The starting design was an antibody Fv for which modelling found no reliable placement on its target, a Sphingomonadales protein containing a flagellar motor switch protein FliN-like C-terminal domain.

Target sequence: MSANRIRVSGQLSLGSRGLTLRTEDALWIIESDEPVDRFVGDEVIVEGNVIGLDRLRADWIGSTGEHAQGA

Starting design: VH: EVQLVQSGAEVKKPGSSVKVSCKASGGTFSDSYISWVRQAPGQGLEWMGAIDLFYGTTNYAQKFQGRVTITADESTSTAYMELSSLRSEDTAVYYCARLGEKYDPGEYWGQGTLVTVSS VL: NFMLTQPHSVSESPGKTVTISCTRSSGKIKIFEVQWYQQRPGSAPTTVIYEDTNRSSGVPDRFSGSIDSSSNSASLTISGLKTEDEADYYCQSPDWDGPAQIFGGGTKLTVL

Structure prediction before any mutation:
């Protein structure tokens, strides 16, 4: 795990600055190399590295709704 | 606090170019996302394009693709918008706007720059 | 390509509540962030609401933003209306291609 790696959850949306994640404490601009369109509009969990003041390079994104279905 | 100060009004002839500056103070310029928006007399707001200074990437509205160039100079904390092949319908007030960040969310607007295109 | 449709004008008396709508022609509005701008006559725009519901610094809590998925619209609500609220109001939202931004046509608010 790198020194800047974090795991956060929140609402994923498309904003003026691109893909954003609103968490309880912060707004993050999300950078992802993978297509994430299917997650937009959903509550998600994002794991990745902090790469700027409010920027997060995601290496994993998952929907919290999928966890509810696993029961 | 973030402040955006734009260059002064300009009068241009059709076919020429104009380059408007937007000097930022406060905040962290290298993480900035600077948009350019124009407003023709008596009309609404129209987005032209933006620069993401973190990546150095630009995006332009399709209407202006090929005529607009957005750049920045980090040493002077200044963004620029250049519009070429000017026409009379390009007469407008041109604004820069800086998107907020997690410590100062929201947007900040420059005072506007009137560009008049007339023969 | 999409449009954001706003009423051309709205009016209401001081102390009352007004709601300005912003309807998106395609794409689900809930997945695209909506901003609201106020422009007083002769002035640059200022941001009132960003990211659907958040008030910008210094904006009174009588300004609020909301999203209605069923009508595919956003709304700016101003309660306790004051004469100083008389201005043009614009909504703005992006498209799937990220930074491409569309403004609504604007709404002139008159406080009578």
């Amino acid at each position: 795990m790198s020194a800047n790696r974090i795991r956060v959850s929140g609402q994923l949306s498309l904003g003026s600055r691109g893909l954003t994640l609103r968490t309880e404490d912060a707004l993050w601009i999300i950078e992802s190399d993978e297509p994430v369109d299917r997650f937009v509009g959903d509550e998600v969990i994002v794991e990745g590295n902090v790469i700027g003041l409010d920027r997060l390079r995601a290496d994993w994104i998952g929907s919290t709704g999928e966890h509810a279905q696993g029961a | 606090e973030v402040q955006l100060v734009q260059s002064g009004a300009e009068v241009k002839k059709p076919g020429s170019s104009v380059k408007v500056s937007c000097k930022a103070s406060g905040g962290t310029f290298s993480d900035s996302y600077i948009s350019w928006v124009r407003q023709a007399p008596g009309q609404g707001l129209e987005w032209m394009g933006a620069i993401d200074l973190f990546y150095g990437t630009t995006n332009y509205a399709q209407k202006f693709q090929g005529r607009v160039t957005i750049t920045a100079d980090e040493s002077t904390s200044t963004a620029y918008m250049e519009l070429s092949s000017l026409r009379s319908e390009d007469t407008a007030v041109y604004y820069c706007a800086r998107l907020g960040e997690k410590y100062d969310p929201g947007e900040y607007w420059g005072q506007g720059t009137l560009v008049t295109v007339s023969s | 390509n999409f449009m954001l449709t706003q009423p051309h004008s709205v009016s209401e008396s001081p102390g009352k509540t007004v709601t300005i709508s912003c309807t998106r022609s395609s794409g689900k509005i809930k997945i695209f962030e909506v901003q609201w701008y106020q422009q007083r006559p002769g002035s640059a725009p200022t941001t009132v609401i960003y990211e659907d519901t958040n008030r910008s610094s210094g904006v009174p809590d009588r300004f609020s933003g909301s999203i209605d998925s069923s009508s595919n619209s956003a709304s700016l609500t101003i309660s306790g209306l004051k004469t100083e609220d008389e201005a043009d109001y614009y909504c703005q939202s992006p498209d799937w291609d990220g930074p491409a931004q569309i403004f609504g046509g604007g709404t002139k608010l008159t406080v009578l």

All structures and binding effects were computed, not measured. Residues are numbered sequentially along each chain, not by an antibody scheme. Each variant was built on and compared with the baseline, the best design up to that point.

Heavy Y33H with light Q101Y was predicted to be a wash. Heavy His33, in CDR-H1, lay against target Arg17, and light Tyr101, in CDR-L3, against target Ser16. These contacts brought no clear advantage, so the starting design remained the baseline.

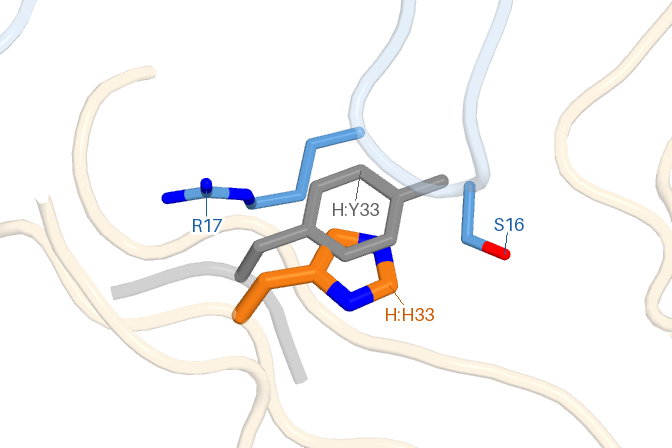
Heavy Y33H beside target Ser16 and Arg17, with the old side chain gray, the new one orange and target residues blue. Throughout, dashed lines are the polar contacts of just the one model drawn; the text counts only contacts that most of the models share.

For light I31R with light Q101E, the computed verdict was favorable. The Fv now had a defined pose. In CDR-L1, light Arg31 formed a salt bridge with target Asp37, rested on target Val40 and shared a backbone hydrogen bond with target Leu14. Light Glu101 hydrogen-bonded to target Ser16. Isoleucine cannot pair with a carboxylate, which suggests a role for the arginine, although neither mutation was tested alone. Both entered the baseline.

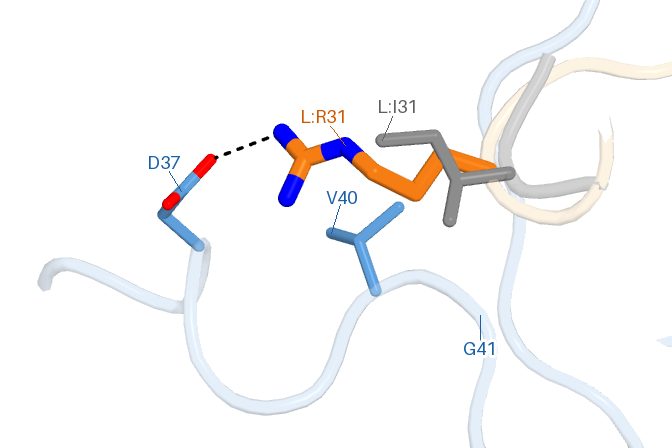
Light I31R with target Asp37, Val40 and Gly41.

Grafting heavy Y55Q and Y103R onto the baseline left its modelled grip about the same. In CDR-H2, heavy Tyr55 had hydrogen-bonded to target Glu31, whereas glutamine only grazed target Glu31 and Arg55. In CDR-H3, heavy Arg103 leaned on target Leu53 as tyrosine had, perhaps through its aliphatic stem. Neither mutation was kept.

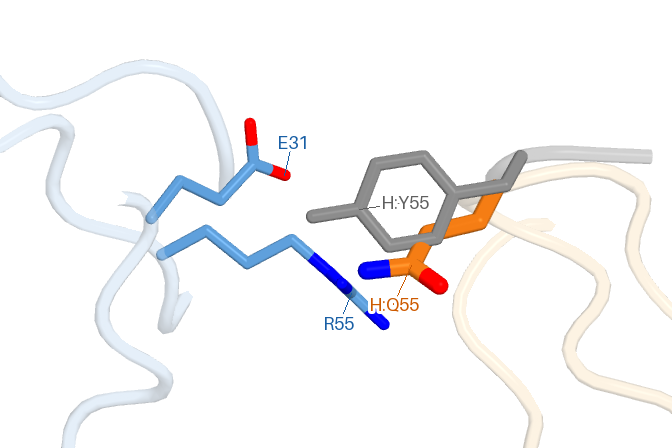
Heavy Y55Q with target Glu31 and Arg55.

For the variant with heavy F54Q and light R31S, predicted affinity fell. Heavy Phe54, in CDR-H2, had packed against target Arg55, and light Arg31 had paired with target Asp37. Without the ring and the positive charge, the Fv could no longer be placed reliably. Either loss might have been responsible, and the baseline stood.

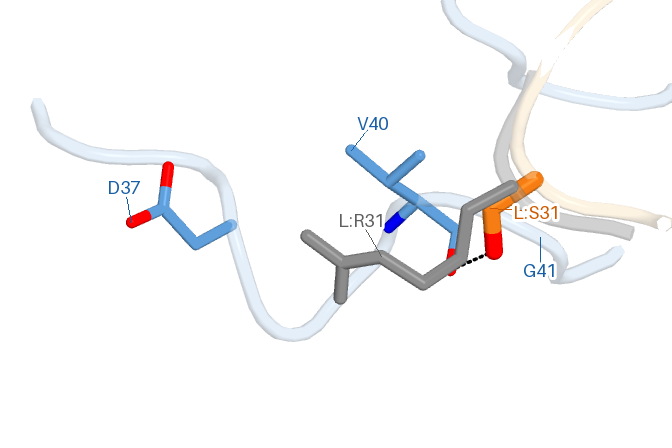
Light R31S with target Asp37, Val40 and Gly41.

Swapping in heavy Y55Q and light E101Y gave a weaker predicted binder. This time heavy Gln55 kept the hydrogen bond to target Glu31. Light Tyr101 still bonded to target Ser16, but now to its backbone. New contacts elsewhere, including heavy Phe54 against target Gly52, did not compensate, and the pair was dropped. Since Y55Q had been tolerated earlier, losing the glutamate was the likelier cause.

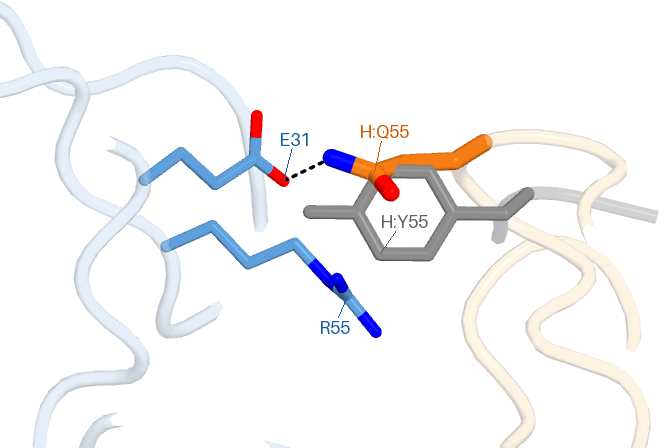
Heavy Y55Q near target Glu31 and Arg55.

With heavy Y33W and D52E applied, binding was expected to be maintained. Heavy Trp33 stayed against target Arg17 but lost the tyrosine's packing and hydrogen bond at target Ser16. In CDR-H2, heavy Glu52 preserved the aspartate's salt bridge with target Arg55, suggesting room for a longer acid. Other contacts shifted in both directions, and the baseline was retained.

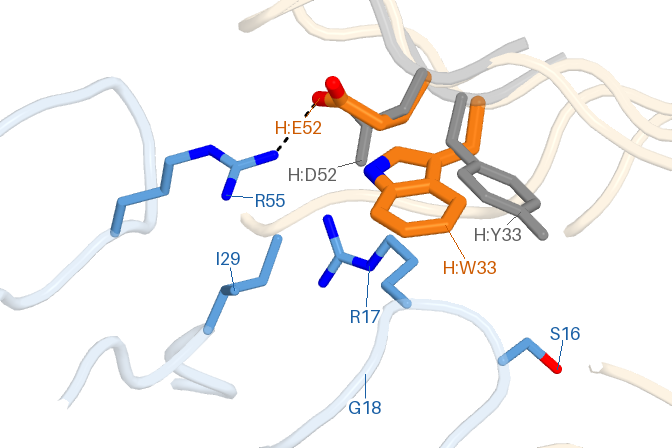
Heavy Y33W and D52E with target Ser16, Arg17, Gly18, Ile29 and Arg55.

Heavy Y33E with light P94S was a predicted impairment. Heavy Tyr33 had covered target Ser16 and Arg17, while light Pro94, in CDR-L3, sat against target Gly15. The variant had no dependable pose and was set aside. Glutamate might seem a natural partner for arginine, but losing the aromatic surface, the proline's rigidity or both apparently outweighed any attraction.

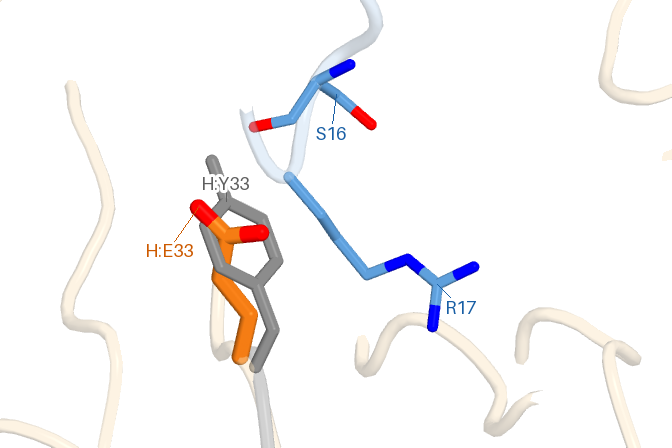
Heavy Y33E with target Ser16 and Arg17.

On heavy D31Y with light T53D, the modelled verdict was favorable. In CDR-H1, heavy Asp31 had only brushed target Leu53 and Arg55. The larger tyrosine packed against target Gly52 and Leu53 and hydrogen-bonded to the latter's backbone. In CDR-L2, light Thr53 had lacked a steady contact, whereas aspartate formed a salt bridge with target Arg22. Added packing and charge pairing could each have helped, and both mutations were carried forward.

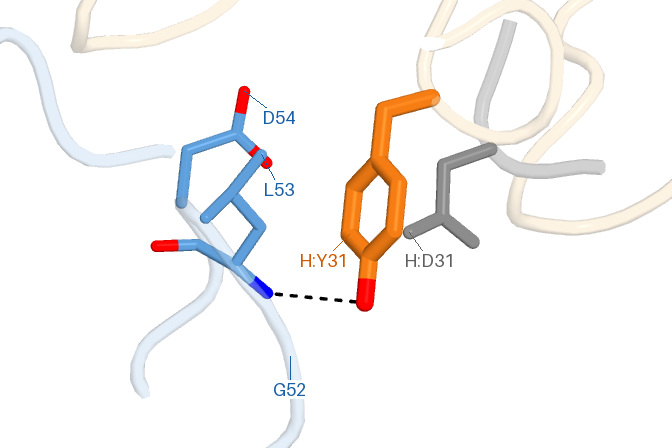
Heavy D31Y with target Gly52, Leu53 and Asp54.

Adding heavy Y33F and E101H left the new baseline's computed grip essentially unchanged. Heavy Phe33 still covered target Ser16 and Arg17 but, lacking a hydroxyl, lost the hydrogen bond to the serine's backbone. In CDR-H3, heavy His101 touched target Leu53 as glutamate had. The hydroxyl and the negative charge both seemed dispensable, but neither mutation was adopted.

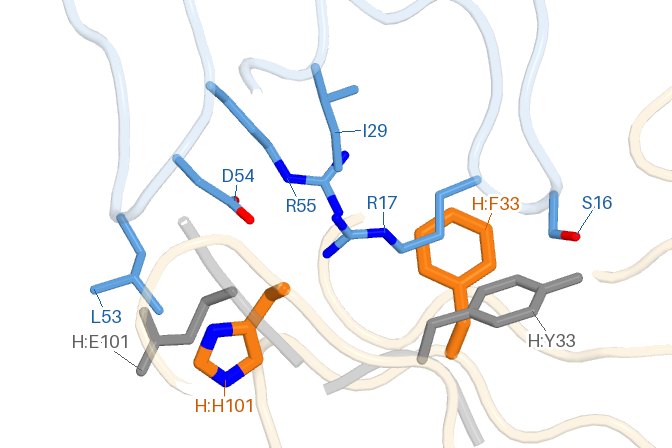
Heavy Y33F and E101H with target Ser16, Arg17, Ile29 and Leu53 to Arg55.

For the variant with heavy L99V and light F32R, predicted affinity fell sharply. Heavy Leu99, in CDR-H3, had rested on target Arg17, and light Phe32, in CDR-L1, on target Leu14. Shortening one hydrophobic side chain and putting a charge in place of the other plausibly undermined both contacts. No trustworthy pose remained to show how, and the variant was discarded.

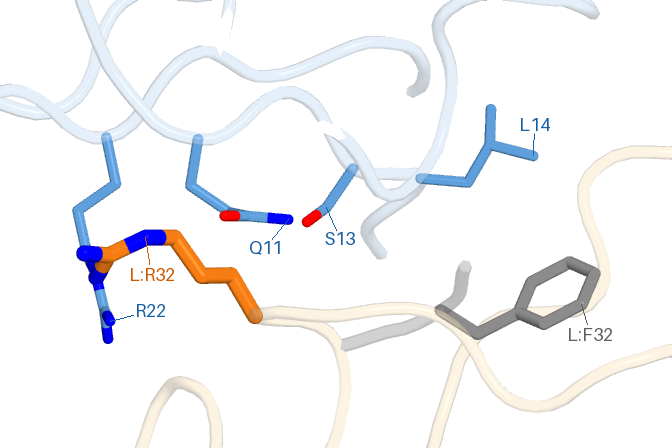
Light F32R, laid onto the earlier design's pose, with target Gln11, Ser13, Leu14 and Arg22.

Introducing heavy F54Y and light E33Y produced a weaker binder in the model. Heavy Tyr54 still lay against target Arg55. In CDR-L1, light Tyr33 kept the backbone hydrogen bond with target Leu14 but lost the glutamate's packing there, and it touched target Thr20 without the former hydrogen bond. A bulky ring may suit this polar spot poorly, though the heavy mutation could also have contributed. Neither was kept.

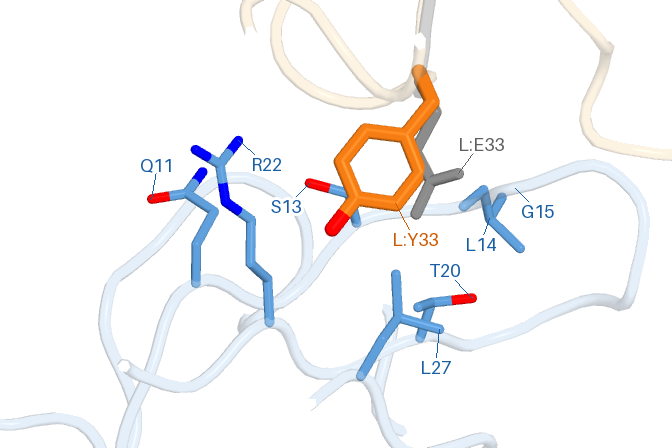
Light E33Y with target residues including Ser13, Leu14, Gly15 and Thr20.

With heavy Y55F and K102H in place, binding was expected to be reduced. Heavy Phe55 could not hydrogen-bond to target Glu31. In CDR-H3, heavy His102 gained a bond to the backbone of target Leu27 but lost the lysine's contact with target Leu53. Heavy Tyr103 also left that leucine, and light Arg31 lost its salt bridge to target Asp37. The cost may therefore have been spread across the interface, and the baseline stood.

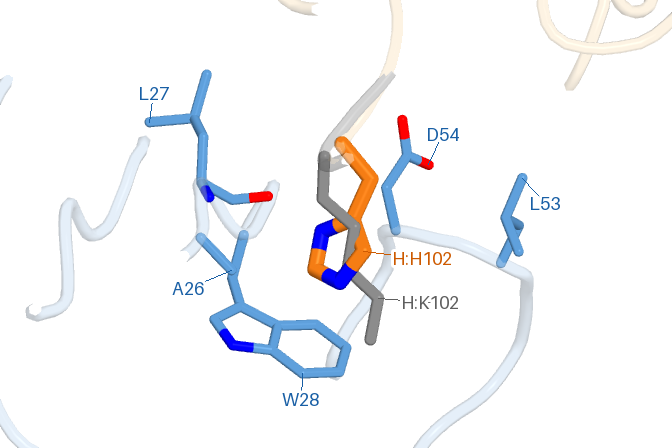
Heavy K102H with target Ala26, Leu27, Trp28, Leu53 and Asp54.

Heavy Y31D with light E101W was a computed setback. Heavy Asp31 held on to target Leu53 but gave up the tyrosine's packing on target Gly52. Light Trp101 touched target Ser16 without hydrogen-bonding to it, although light Gln35 and Gln92 now did so. The pair was rejected, the second decline to accompany an aromatic replacement of light Glu101.

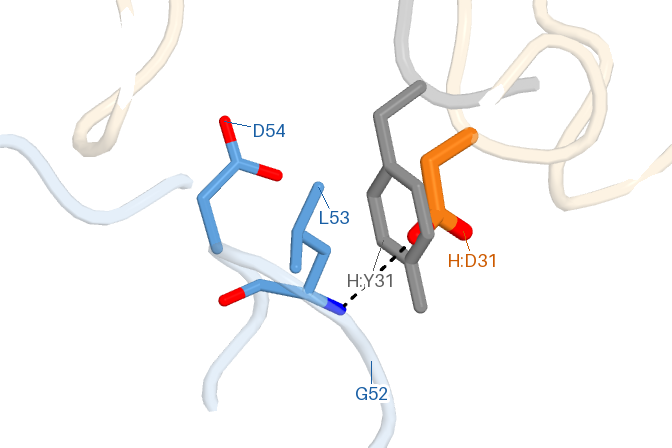
Heavy Y31D with target Gly52, Leu53 and Asp54.

For light F32Y with E33D, the predicted verdict was neutral. Light Tyr32 kept a ring against target Leu14. Light Asp33 no longer packed on that leucine, but it preserved the hydrogen bonds to its backbone and to target Thr20, and added one to target Ser13. Retaining a ring and an acid appeared sufficient, and the baseline did not change.

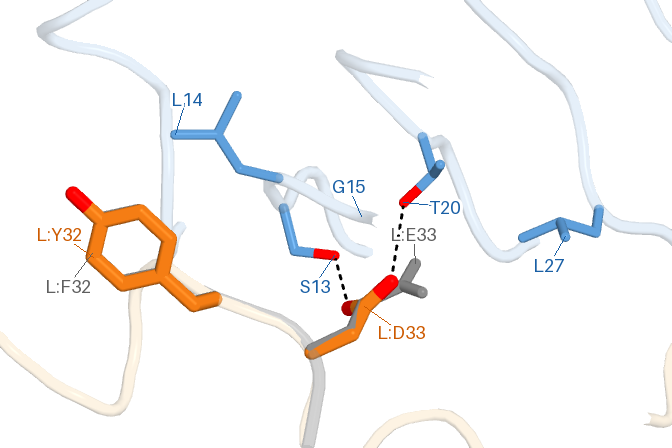
Light E33D and F32Y with target Ser13, Leu14, Gly15, Thr20 and Leu27.

Grafting light F32R and W96S onto the baseline loosened its modelled grip. Light Arg32 still reached target Leu14, but in CDR-L3 the small light Ser96 lost the tryptophan's contacts with target Leu14 and Asp37. Stripping aromatic surface from around the leucine was a plausible cause, and both mutations were dropped.

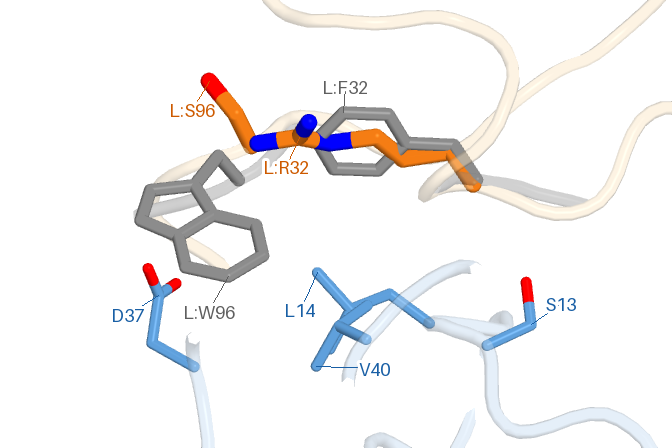
Light F32R and W96S with target Ser13, Leu14, Asp37 and Val40.

Swapping in light D52N and G98P gave a far stronger predicted binder. Neither position, in CDR-L2 and CDR-L3 respectively, touched the target steadily before or after. Light Trp96, however, gained packing on target Ser16 and Arg17 and a hydrogen bond to the backbone of target Gly15. Proline in place of flexible glycine may have shaped the loop to present this tryptophan, but its effect was not separated from that of removing the aspartate's charge. Both mutations were kept.

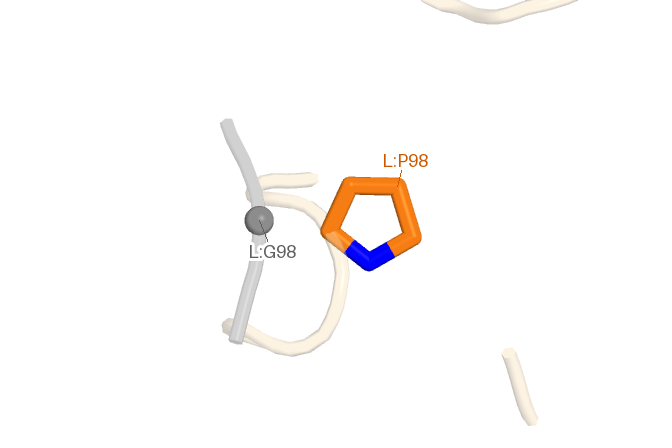
Light G98P, with no target residue close enough to be drawn.

This variant was the best overall, carrying heavy D31Y and light I31R, D52N, T53D, G98P and Q101E. It was predicted to bind far better than the starting design, with moderate confidence in its modelled interface.

Final design: VH: EVQLVQSGAEVKKPGSSVKVSCKASGGTFSYSYISWVRQAPGQGLEWMGAIDLFYGTTNYAQKFQGRVTITADESTSTAYMELSSLRSEDTAVYYCARLGEKYDPGEYWGQGTLVTVSS VL: NFMLTQPHSVSESPGKTVTISCTRSSGKIKRFEVQWYQQRPGSAPTTVIYENDNRSSGVPDRFSGSIDSSSNSASLTISGLKTEDEADYYCQSPDWDPPAEIFGGGTKLTVL

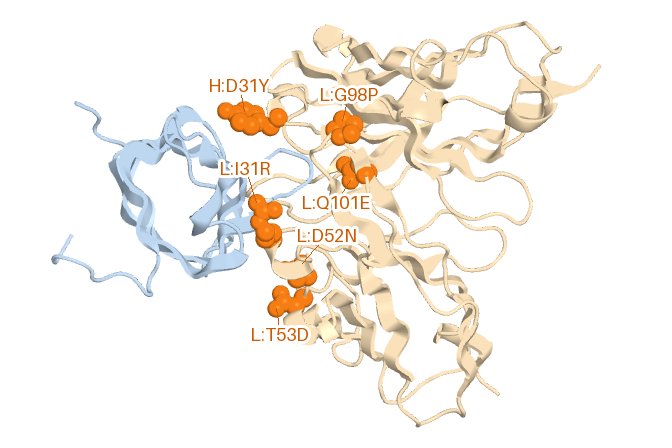
The final complex, with the target pale blue, the binder pale orange and side chains that differ from the start as orange spheres.

Overall, the predictions favored a binder that enclosed the target from Leu14 to Arg17 and paired with the charges around it. On the light chain, this meant backbone hydrogen bonds from positions 31 and 33 to target Leu14, arginine at 31 facing target Asp37, and aromatic rings at 32 and 96. Acids at light 33 and 101 suited target Thr20 and Ser16, and light Pro98 with Asn52 helped without direct contact. In the final model, light Lys30 paired with target Asp42, and light Glu51, rather than Asp53, paired with target Arg22.

On the heavy chain, the predictions favored tyrosine at 31 against target Gly52 and Leu53, a ring at 33 and leucine at 99 against target Arg17, and phenylalanine at 54 against target Arg55. Heavy 101 and 103 tolerated the replacements tried. The changes to avoid were serine at light 31, 94 or 96, arginine at light 32, aromatics in place of the acids at light 33 and 101, acids at heavy 31 or 33, and the joint replacement of heavy Tyr55 and Lys102. Because mutations always came in pairs, each single-position preference remained an inference.